The target is a P-loop containing nucleoside triphosphate hydrolase from Peronosporaceae.

Target sequence (residues named without a prefix): MGAQASSRRRRHAPAVPDTGSDSLSVDKIKVIILGETAAGKTTLFRRWMGSPLDTDYVPSTTASVGAKLLRLEGHEPVVFELWDVPPQSFAGPSIFARYFRGAQAVVLVFSLQTPASWRVLPTYADVARLEIAAAETFETQSPKSLPVVMVGNKRDCIDKDNRQEQDAARSWCSDNGAAYVEVSALAGDSAAVLNVLKLIVTTTNPSSS

Starting antibody Fv (heavy chain H: and light chain L:, each numbered sequentially): VH: QVQLQESGPGLVKPSETLSLTCTVSGFSISESLWHWVRQAPGKGLEWLGVIILEDRTFYNTPFTSRLTISVDTSKNQFSLKLSSVTAADTAVYYCARNEFFRFDHWGQGTLVTVSS VL: EIVLTQSPDFQSVTPKEKVTITCRASQSVNNLLHWYQQKPDQSPKLLIKHASRLASGIPSRFSGSGSGTDFTLTINSLEAEDAATYYCQQTSGPNRTFGQGTKLEIK

Folding the sequences together gives this model.
Amino acid sequence: MGAQASSRRRRHAPAVPDTGSDSLSVDKIKVIILGETAAGKTTLFRRWMGSPLDTDYVPSTTASVGAKLLRLEGHEPVVFELWDVPPQSFAGPSIFARYFRGAQAVVLVFSLQTPASWRVLPTYADVARLEIAAAETFETQSPKSLPVVMVGNKRDCIDKDNRQEQDAARSWCSDNGAAYVEVSALAGDSAAVLNVLKLIVTTTNPSSS
Amino acid sequence: QVQLQESGPGLVKPSETLSLTCTVSGFSISESLWHWVRQAPGKGLEWLGVIILEDRTFYNTPFTSRLTISVDTSKNQFSLKLSSVTAADTAVYYCARNEFFRFDHWGQGTLVTVSS
Amino acid sequence: EIVLTQSPDFQSVTPKEKVTITCRASQSVNNLLHWYQQKPDQSPKLLIKHASRLASGIPSRFSGSGSGTDFTLTINSLEAEDAATYYCQQTSGPNRTFGQGTKLEIK
Repeated sequence: MGAQASSRRRRHAPAVPDTGSDSLSVDKIKVIILGETAAGKTTLFRRWMGSPLDTDYVPSTTASVGAKLLRLEGHEPVVFELWDVPPQSFAGPSIFARYFRGAQAVVLVFSLQTPASWRVLPTYADVARLEIAAAETFETQSPKSLPVVMVGNKRDCIDKDNRQEQDAARSWCSDNGAAYVEVSALAGDSAAVLNVLKLIVTTTNPSSS
Repeated sequence: QVQLQESGPGLVKPSETLSLTCTVSGFSISESLWHWVRQAPGKGLEWLGVIILEDRTFYNTPFTSRLTISVDTSKNQFSLKLSSVTAADTAVYYCARNEFFRFDHWGQGTLVTVSS
Repeated sequence: EIVLTQSPDFQSVTPKEKVTITCRASQSVNNLLHWYQQKPDQSPKLLIKHASRLASGIPSRFSGSGSGTDFTLTINSLEAEDAATYYCQQTSGPNRTFGQGTKLEIK
């Protein structure tokens, strides 16, 4: 289920469908974050939310949800509604569908310290696309491609001589129109970590500037 | 080497339930998504449905009321049941492995004839 | 529902000729269109993915092009073993739909 880059969500407003009488013209993008719990997903999520003042972070029994406002040069401001979905939630189909309803992008996270952890991510992408498509009967969402960003999260230690898994993951992303990036959620600078979210916007509205 | 093999009765009476099993070898069934596709004689390919997570299914619209796909992880198998069959359900039935919604591995197919 | 219409339905061809098969989608599928080859009495085999990328092990005489609604499969210098039925498939919509097929026979 890798989503191809789509031009549906233009760089100029509105990038988010109108959901009611809102006095603020701010684009809103719901993003589903998938990956194994050991992938560093939580560290990446905390960096986006701004530790230690992450007052928007409210733990849930099934998923962690937060909001991140990002101002991009040349674009209207974007509110990312981030859903950090634990892998075991795939065992509960009714709750599972709720996680994906209205999602507009997917971030797939694996650990560069255990690079084979990428192997489940294509399956997660396929599941996400199926669940989002199943929910479309209640929402005005285009059947266009779903932006996908795959993140190799590194913890300052990688084996440069053995990159077979990362190369395979990169090839999968290239073959399926997904963006691929490697970051260090713990040690990387703020610009590199935020670039993951910026890729969602460019993947959602590729090269139509 | 991944292999898929369909099995089940080749003849089914009208109004009864068509039942097929796909046995997967060389690959764990829990590590992918699994599809059924059929092909009526002299006709094209028709996607029937997919199963994930042992019980989460998505069916092609015409089949939502008649189709059941299930998984038996302990036997590394998944199955198809199509109820209330008619002559229009006569086809070669294929099981297939998911690769980003494409089908990279197919069974050899099994012909099921619906006839009184 | 997204409907895929192939042209032609049937073509009798001579070895070494260039063959072109088209697939038209009823609405945009971007580049989420794939091609399969099915030889007589065999299972389908993935040929082209994402409109233009060769699947593993597929000879370079096969190529694909297009995006949006109009797609083309080309066989440059046909070989006798290419006698088969060719199907396009889209994966943009929730249903996985196929075109009706194009049958190639050798004269």

All structures and binding effects described here are predicted by computation, and none has been measured.

The first mutant has proline in place of H:Val50, which rests against Leu130, and asparagine in place of H:Arg56, which forms a salt bridge with Glu131. It ranks far worse than the starting design, which remains the reference, the best design so far. The mutant cannot be placed reliably on the target, so its contacts are unknown. Losing the charge pair could be responsible, as could proline distorting the strand leading into CDR-H2.

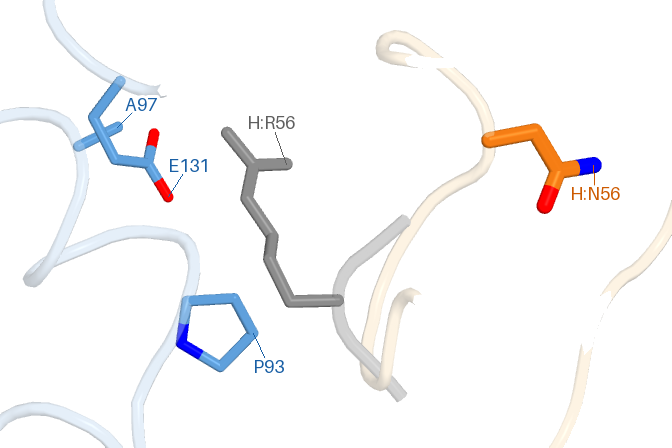
Asparagine in place of H:Arg56, overlaid on the earlier pose near Pro93, Ala97 and Glu131, with the old side chain gray, the new one orange and target residues blue. Only one of the repeated predictions is pictured each time, with dashes for its possible hydrogen bonds; the discussion ignores those that don't recur across predictions.

In CDR-H3, the next mutant puts tryptophan in place of H:Phe101 and leucine in place of H:Arg102. The phenylalanine lies against Asp126, Arg129 and Leu130, and the arginine hydrogen-bonds to Asn176. The ranking hardly moves, and neither substitution is kept. Tryptophan still covers Asp126 and Arg129 and adds a backbone hydrogen bond to Asp126, while leucine finds no lasting partner. Both changes may be tolerated, or their effects may cancel.

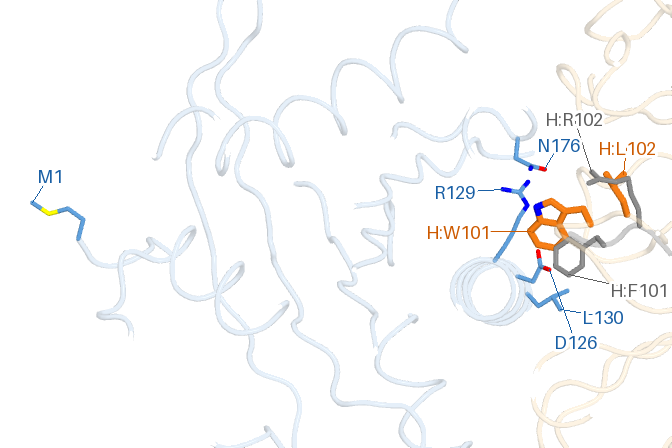
Tryptophan in place of H:Phe101 and leucine in place of H:Arg102, with Asp126, Arg129, Leu130 and Asn176.

Glycine in place of H:Glu54 alters a CDR-H2 residue that has no consistent contact with the target. The modelled interaction gets stronger, and this mutant becomes the reference. The glycine only grazes Pro93, and elsewhere L:Ile2 comes to rest on Pro143. These contacts do not readily explain the gain; removing a charge or freeing the loop's backbone may help.

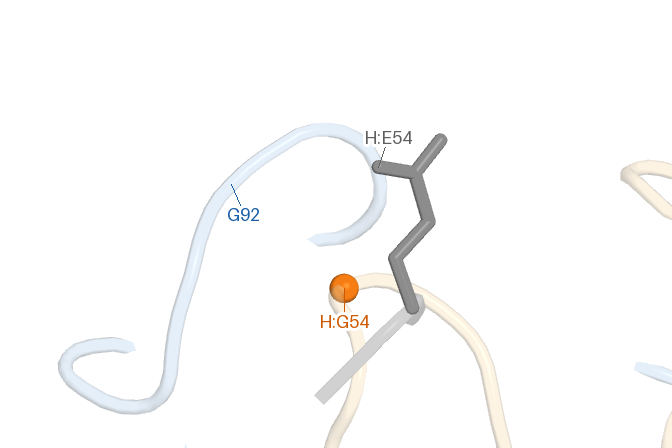
Glycine in place of H:Glu54 near Gly92, with the old binder overlaid on the new pose.

Next come valine in place of H:Leu33, which packs against Thr123 and Asp126, and leucine in place of H:Ile52, which touches Val127. The pair ranks lower and is dropped. The new leucine reaches both Val127 and Leu130, but valine only brushes Thr123, and the L:Ile2 contact disappears. Valine is one carbon shorter than leucine and plausibly leaves a gap against the target helix, although either substitution could contribute.

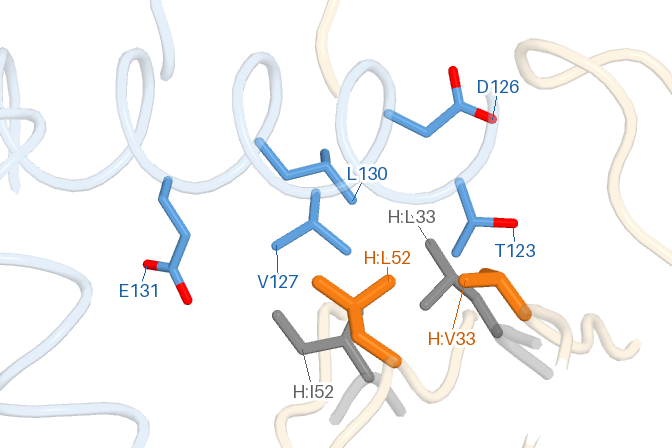
Valine in place of H:Leu33 and leucine in place of H:Ile52, with Thr123, Asp126, Val127 and Leu130.

Another mutant combines methionine in place of H:Leu53 with leucine in place of L:Gly93. Both old residues make only glancing contact, the leucine with Phe90 and Val127 and the glycine with Pro143. The prediction is essentially unchanged, so the reference stays. Methionine lies against Tyr124 and makes a backbone hydrogen bond to Gln88, while the new leucine just reaches Gln141. Packing by H:Val50 and L:Ile2 is lost, which may offset these additions.

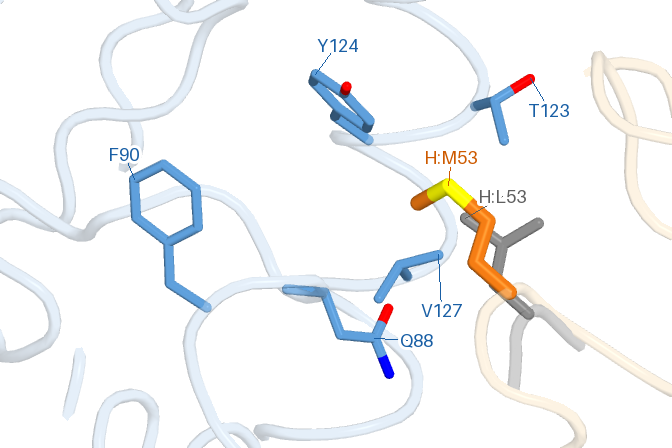
Methionine in place of H:Leu53, with Gln88, Phe90, Tyr124 and Val127.

Glycine in place of H:Arg56, the salt-bridge partner of Glu131, is paired with proline in place of L:Ser92, which lightly touches Arg129 and Pro143. The result is a large predicted loss, and both are discarded. No dependable pose emerges. Both mutants lacking H:Arg56 have now behaved this way, suggesting that its salt bridge helps position the antibody. Each also introduces a proline, however, so the arginine's role is not isolated.

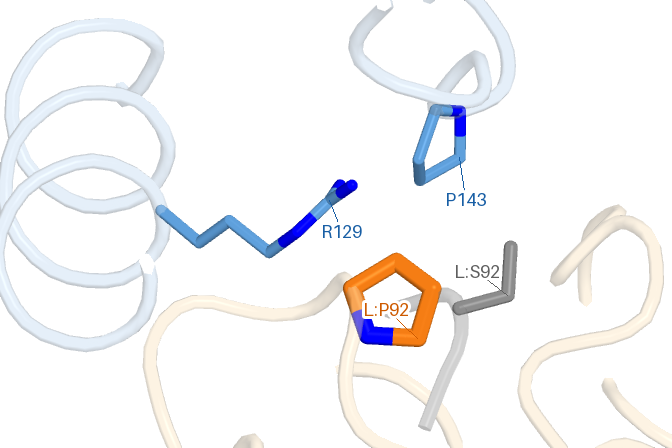
Proline in place of L:Ser92, with Arg129 and Pro143.

The light chain then receives threonine in place of L:Asn31, which has no regular target partner, and glutamate in place of L:Arg53, which hydrogen-bonds to Ser174 and lies against Asp175 in a salt bridge. The modelled interaction gets weaker, and the reference stands. Threonine likewise makes no stable contact, while glutamate sits close to Asp175. Turning an attraction into a repulsion between two carboxylates is the likeliest cause.

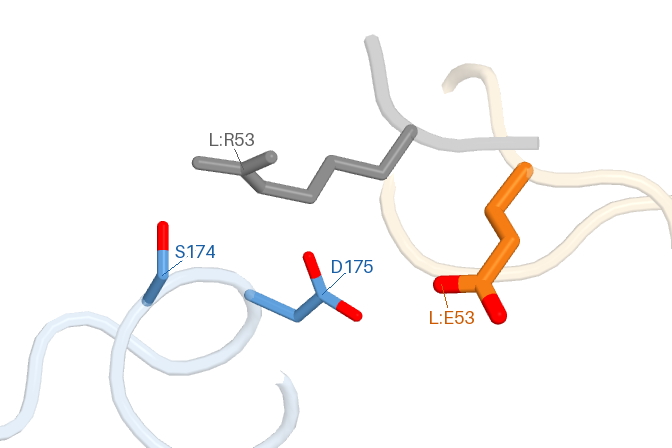
Glutamate in place of L:Arg53, with Ser174 and Asp175.

The following mutant has tyrosine in place of both H:Glu99 and L:Arg96, which skim Asp126 and Leu130 respectively. It ranks higher and becomes the reference. H:Tyr99 packs against Pro122 and Trp172 and hydrogen-bonds to the backbone of Arg119, while L:Tyr96 settles on Leu130. The pose also shifts: H:Leu53 gains Tyr124 and H:Phe100 gains Pro122 and Ala125, whereas H:Leu33 loses Thr123, H:Val50 loses Leu130 and H:Phe58 loses Glu131. Aromatic rings probably suit these nonpolar patches better than charged side chains do, but the credit cannot be divided between the tyrosines.

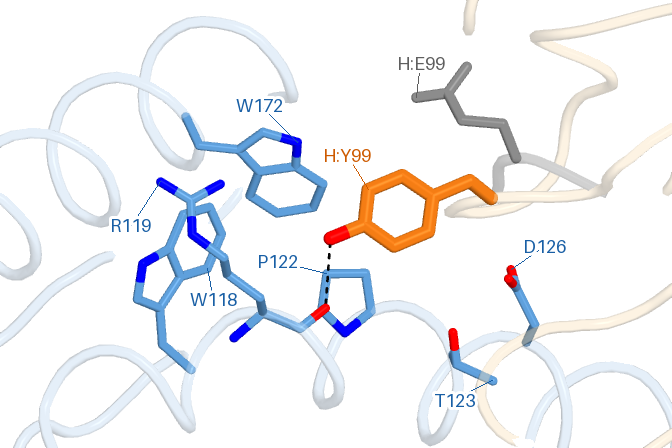
Tyrosine in place of H:Glu99, with Arg119, Pro122, Asp126 and Trp172.

In this pose, H:Leu33 rests on Asp126 and L:Ser92 grazes Arg129 and Ala133. With histidine in place of H:Leu33 and tyrosine in place of L:Ser92, the mutant ranks far lower and is set aside. Histidine contacts Thr123 and Asp126, and tyrosine lies against Arg129 with a backbone hydrogen bond to it. L:Arg53 gains a bond to the Asp175 backbone, but both it and L:Lys49 lose contacts with Asn176, and H:Leu53 leaves Tyr124. The contacts do not explain so large a loss, though the bulkier rings may disturb the overall fit.

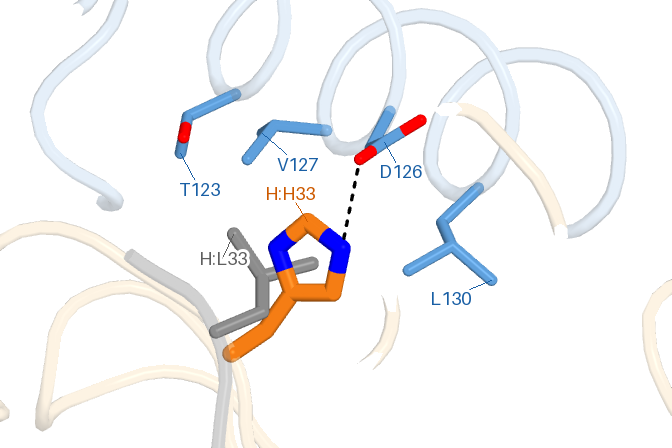
Histidine in place of H:Leu33, with Thr123, Asp126, Val127 and Leu130.

Tyrosine in place of H:Phe101 comes together with glycine in place of L:Asn30. The phenylalanine covers Ala125, Asp126 and Arg129, with a backbone hydrogen bond to Asp126. The asparagine bonds to the backbone of Pro143 and Lys144 and touches Lys144 and Ser145. This brings a predicted gain, and both substitutions enter the reference. Tyrosine repeats the phenylalanine's contacts, and glycine only brushes Lys144 and Ser145. However, neighbouring L:Asn31 now hydrogen-bonds to Ser145 through backbone and side chain, and L:Arg53 bonds to the Asp175 backbone. Glycine may let CDR-L1 sit more comfortably against the target loop.

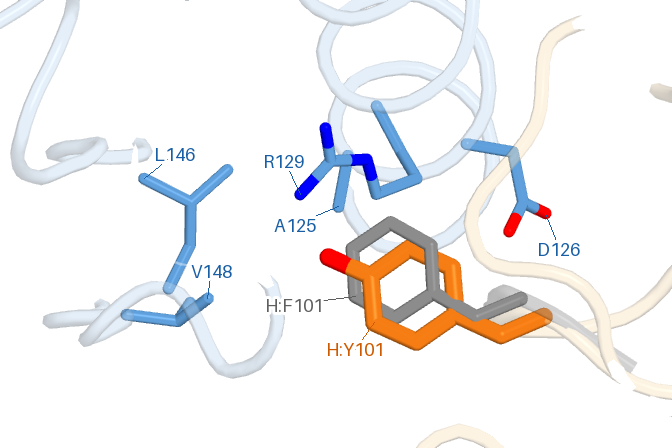
Tyrosine in place of H:Phe101, with Ala125, Asp126, Arg129, Leu146 and Val148.

In CDR-L2, serine in place of L:His50 accompanies serine in place of L:Arg53. The histidine just reaches Asn176, while the arginine lies against that residue and bonds to the Asp175 backbone. The mutant ranks worse and is not carried forward. L:Ser50 has no persistent contact, L:Ser53 only grazes Asp175, and the bonds from L:Asn31 to Ser145 vanish. Serines appear too short to hold this edge of the interface.

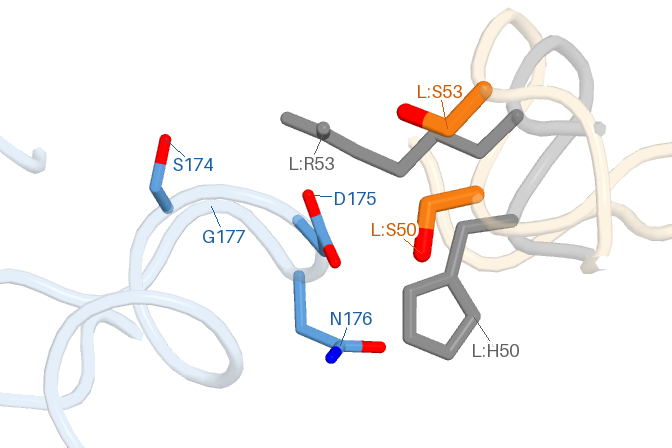
Serine in place of both L:Arg53 and L:His50, with Ser174, Asp175, Asn176 and Gly177.

Histidine in place of H:Glu31 changes a CDR-H1 residue whose backbone hydrogen-bonds to Thr123. It ranks about level with the reference, so glutamate stays. Histidine keeps the bond and adds packing against Val120. A backbone bond can survive a change of side chain, and the added contact seems to be worth little.

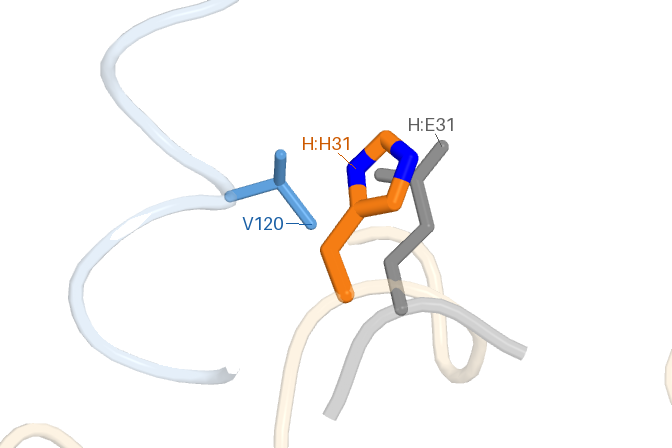
Histidine in place of H:Glu31, with Val120.

Next, histidine in place of H:Tyr101 is joined by tyrosine in place of L:Arg53. The old tyrosine covers Ala125, Asp126 and Arg129, and the arginine engages Asn176 and the Asp175 backbone. A predicted loss follows, leaving the reference as it is. Histidine keeps the backbone bond to Asp126 and adds a side-chain bond, but no longer packs against Ala125. L:Tyr53 rests on Asp175 without the arginine's hydrogen bond. Either change could matter, though every mutant replacing L:Arg53 has ranked lower.

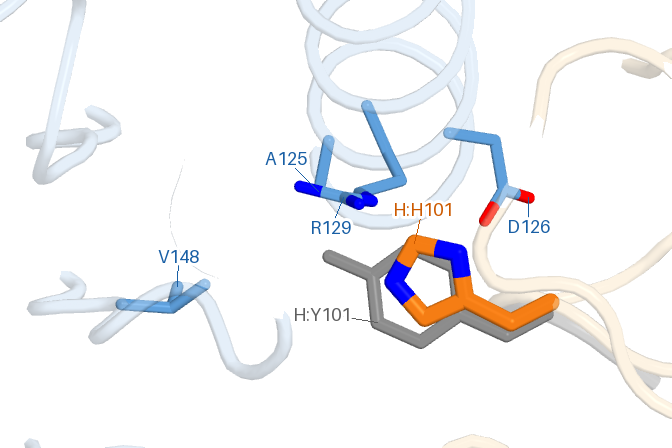
Histidine in place of H:Tyr101, with Ala125, Asp126, Arg129 and Val148.

Phenylalanine in place of H:Tyr101 removes only the hydroxyl from the ring lying on Ala125, Asp126 and Arg129. The modelled interaction is about the same, and tyrosine is retained. The packing and the backbone bond to Asp126 are preserved. The hydroxyl therefore seems dispensable, which points to glycine in place of L:Asn30 as the main source of the earlier paired gain.

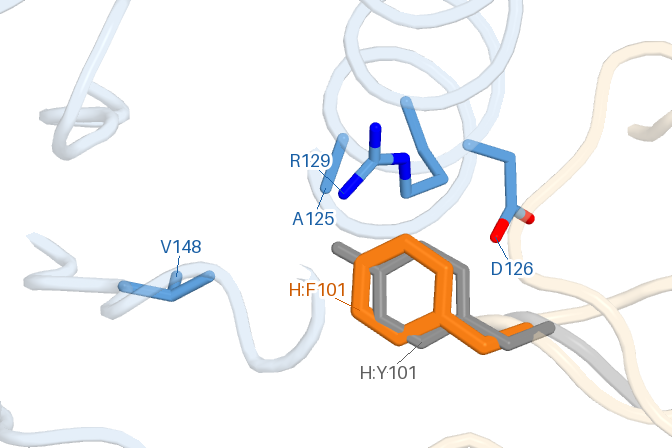
Phenylalanine in place of H:Tyr101, with Ala125, Asp126, Arg129 and Val148.

The best design overall carries glycine in place of H:Glu54 and L:Asn30, and tyrosine in place of H:Glu99, H:Phe101 and L:Arg96. It ranks far better than the start, and its interface is predicted with confidence.

Its sequence: VH: QVQLQESGPGLVKPSETLSLTCTVSGFSISESLWHWVRQAPGKGLEWLGVIILGDRTFYNTPFTSRLTISVDTSKNQFSLKLSSVTAADTAVYYCARNYFYRFDHWGQGTLVTVSS VL: EIVLTQSPDFQSVTPKEKVTITCRASQSVGNLLHWYQQKPDQSPKLLIKHASRLASGIPSRFSGSGSGTDFTLTINSLEAEDAATYYCQQTSGPNYTFGQGTKLEIK

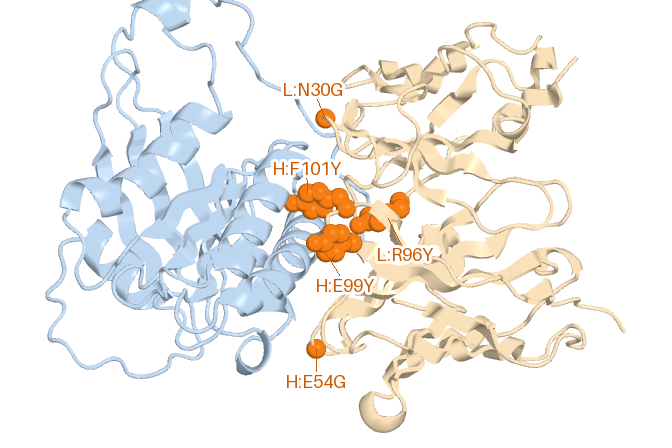
The whole final complex, with the target pale blue, the binder pale orange and the side chains that differ from the start as orange spheres.

Against this target, the predictions favor nonpolar and aromatic side chains along the helical face from Pro122 to Ala134. At the centre, the rings of H:Tyr99 and H:Phe100 span Pro122 and Trp172, and either tyrosine or phenylalanine at H:101 covers Ala125, Asp126 and Arg129. Asp126 also takes hydrogen bonds from H:Asn98 and the CDR-H3 backbone. H:Leu33, H:Ile52 and H:Leu53 supply aliphatic packing around Thr123 and Val127, while H:Phe58 and L:Tyr96 cover Leu130.

At the edges, the predictions favor long, positively charged hydrogen-bond donors: H:Arg56 facing Glu131, and L:Arg53 facing Asp175 and Asn176. They also favor glycine at H:54 and L:30, even though it makes little contact itself. The changes to avoid are replacing either of those arginines, placing an acid beside Asp175, exchanging H:Leu33 for a shorter or more polar residue, and introducing proline at H:50 or proline or tyrosine at L:92. Each of these cautions rests on paired substitutions, so each is an inference about the individual position.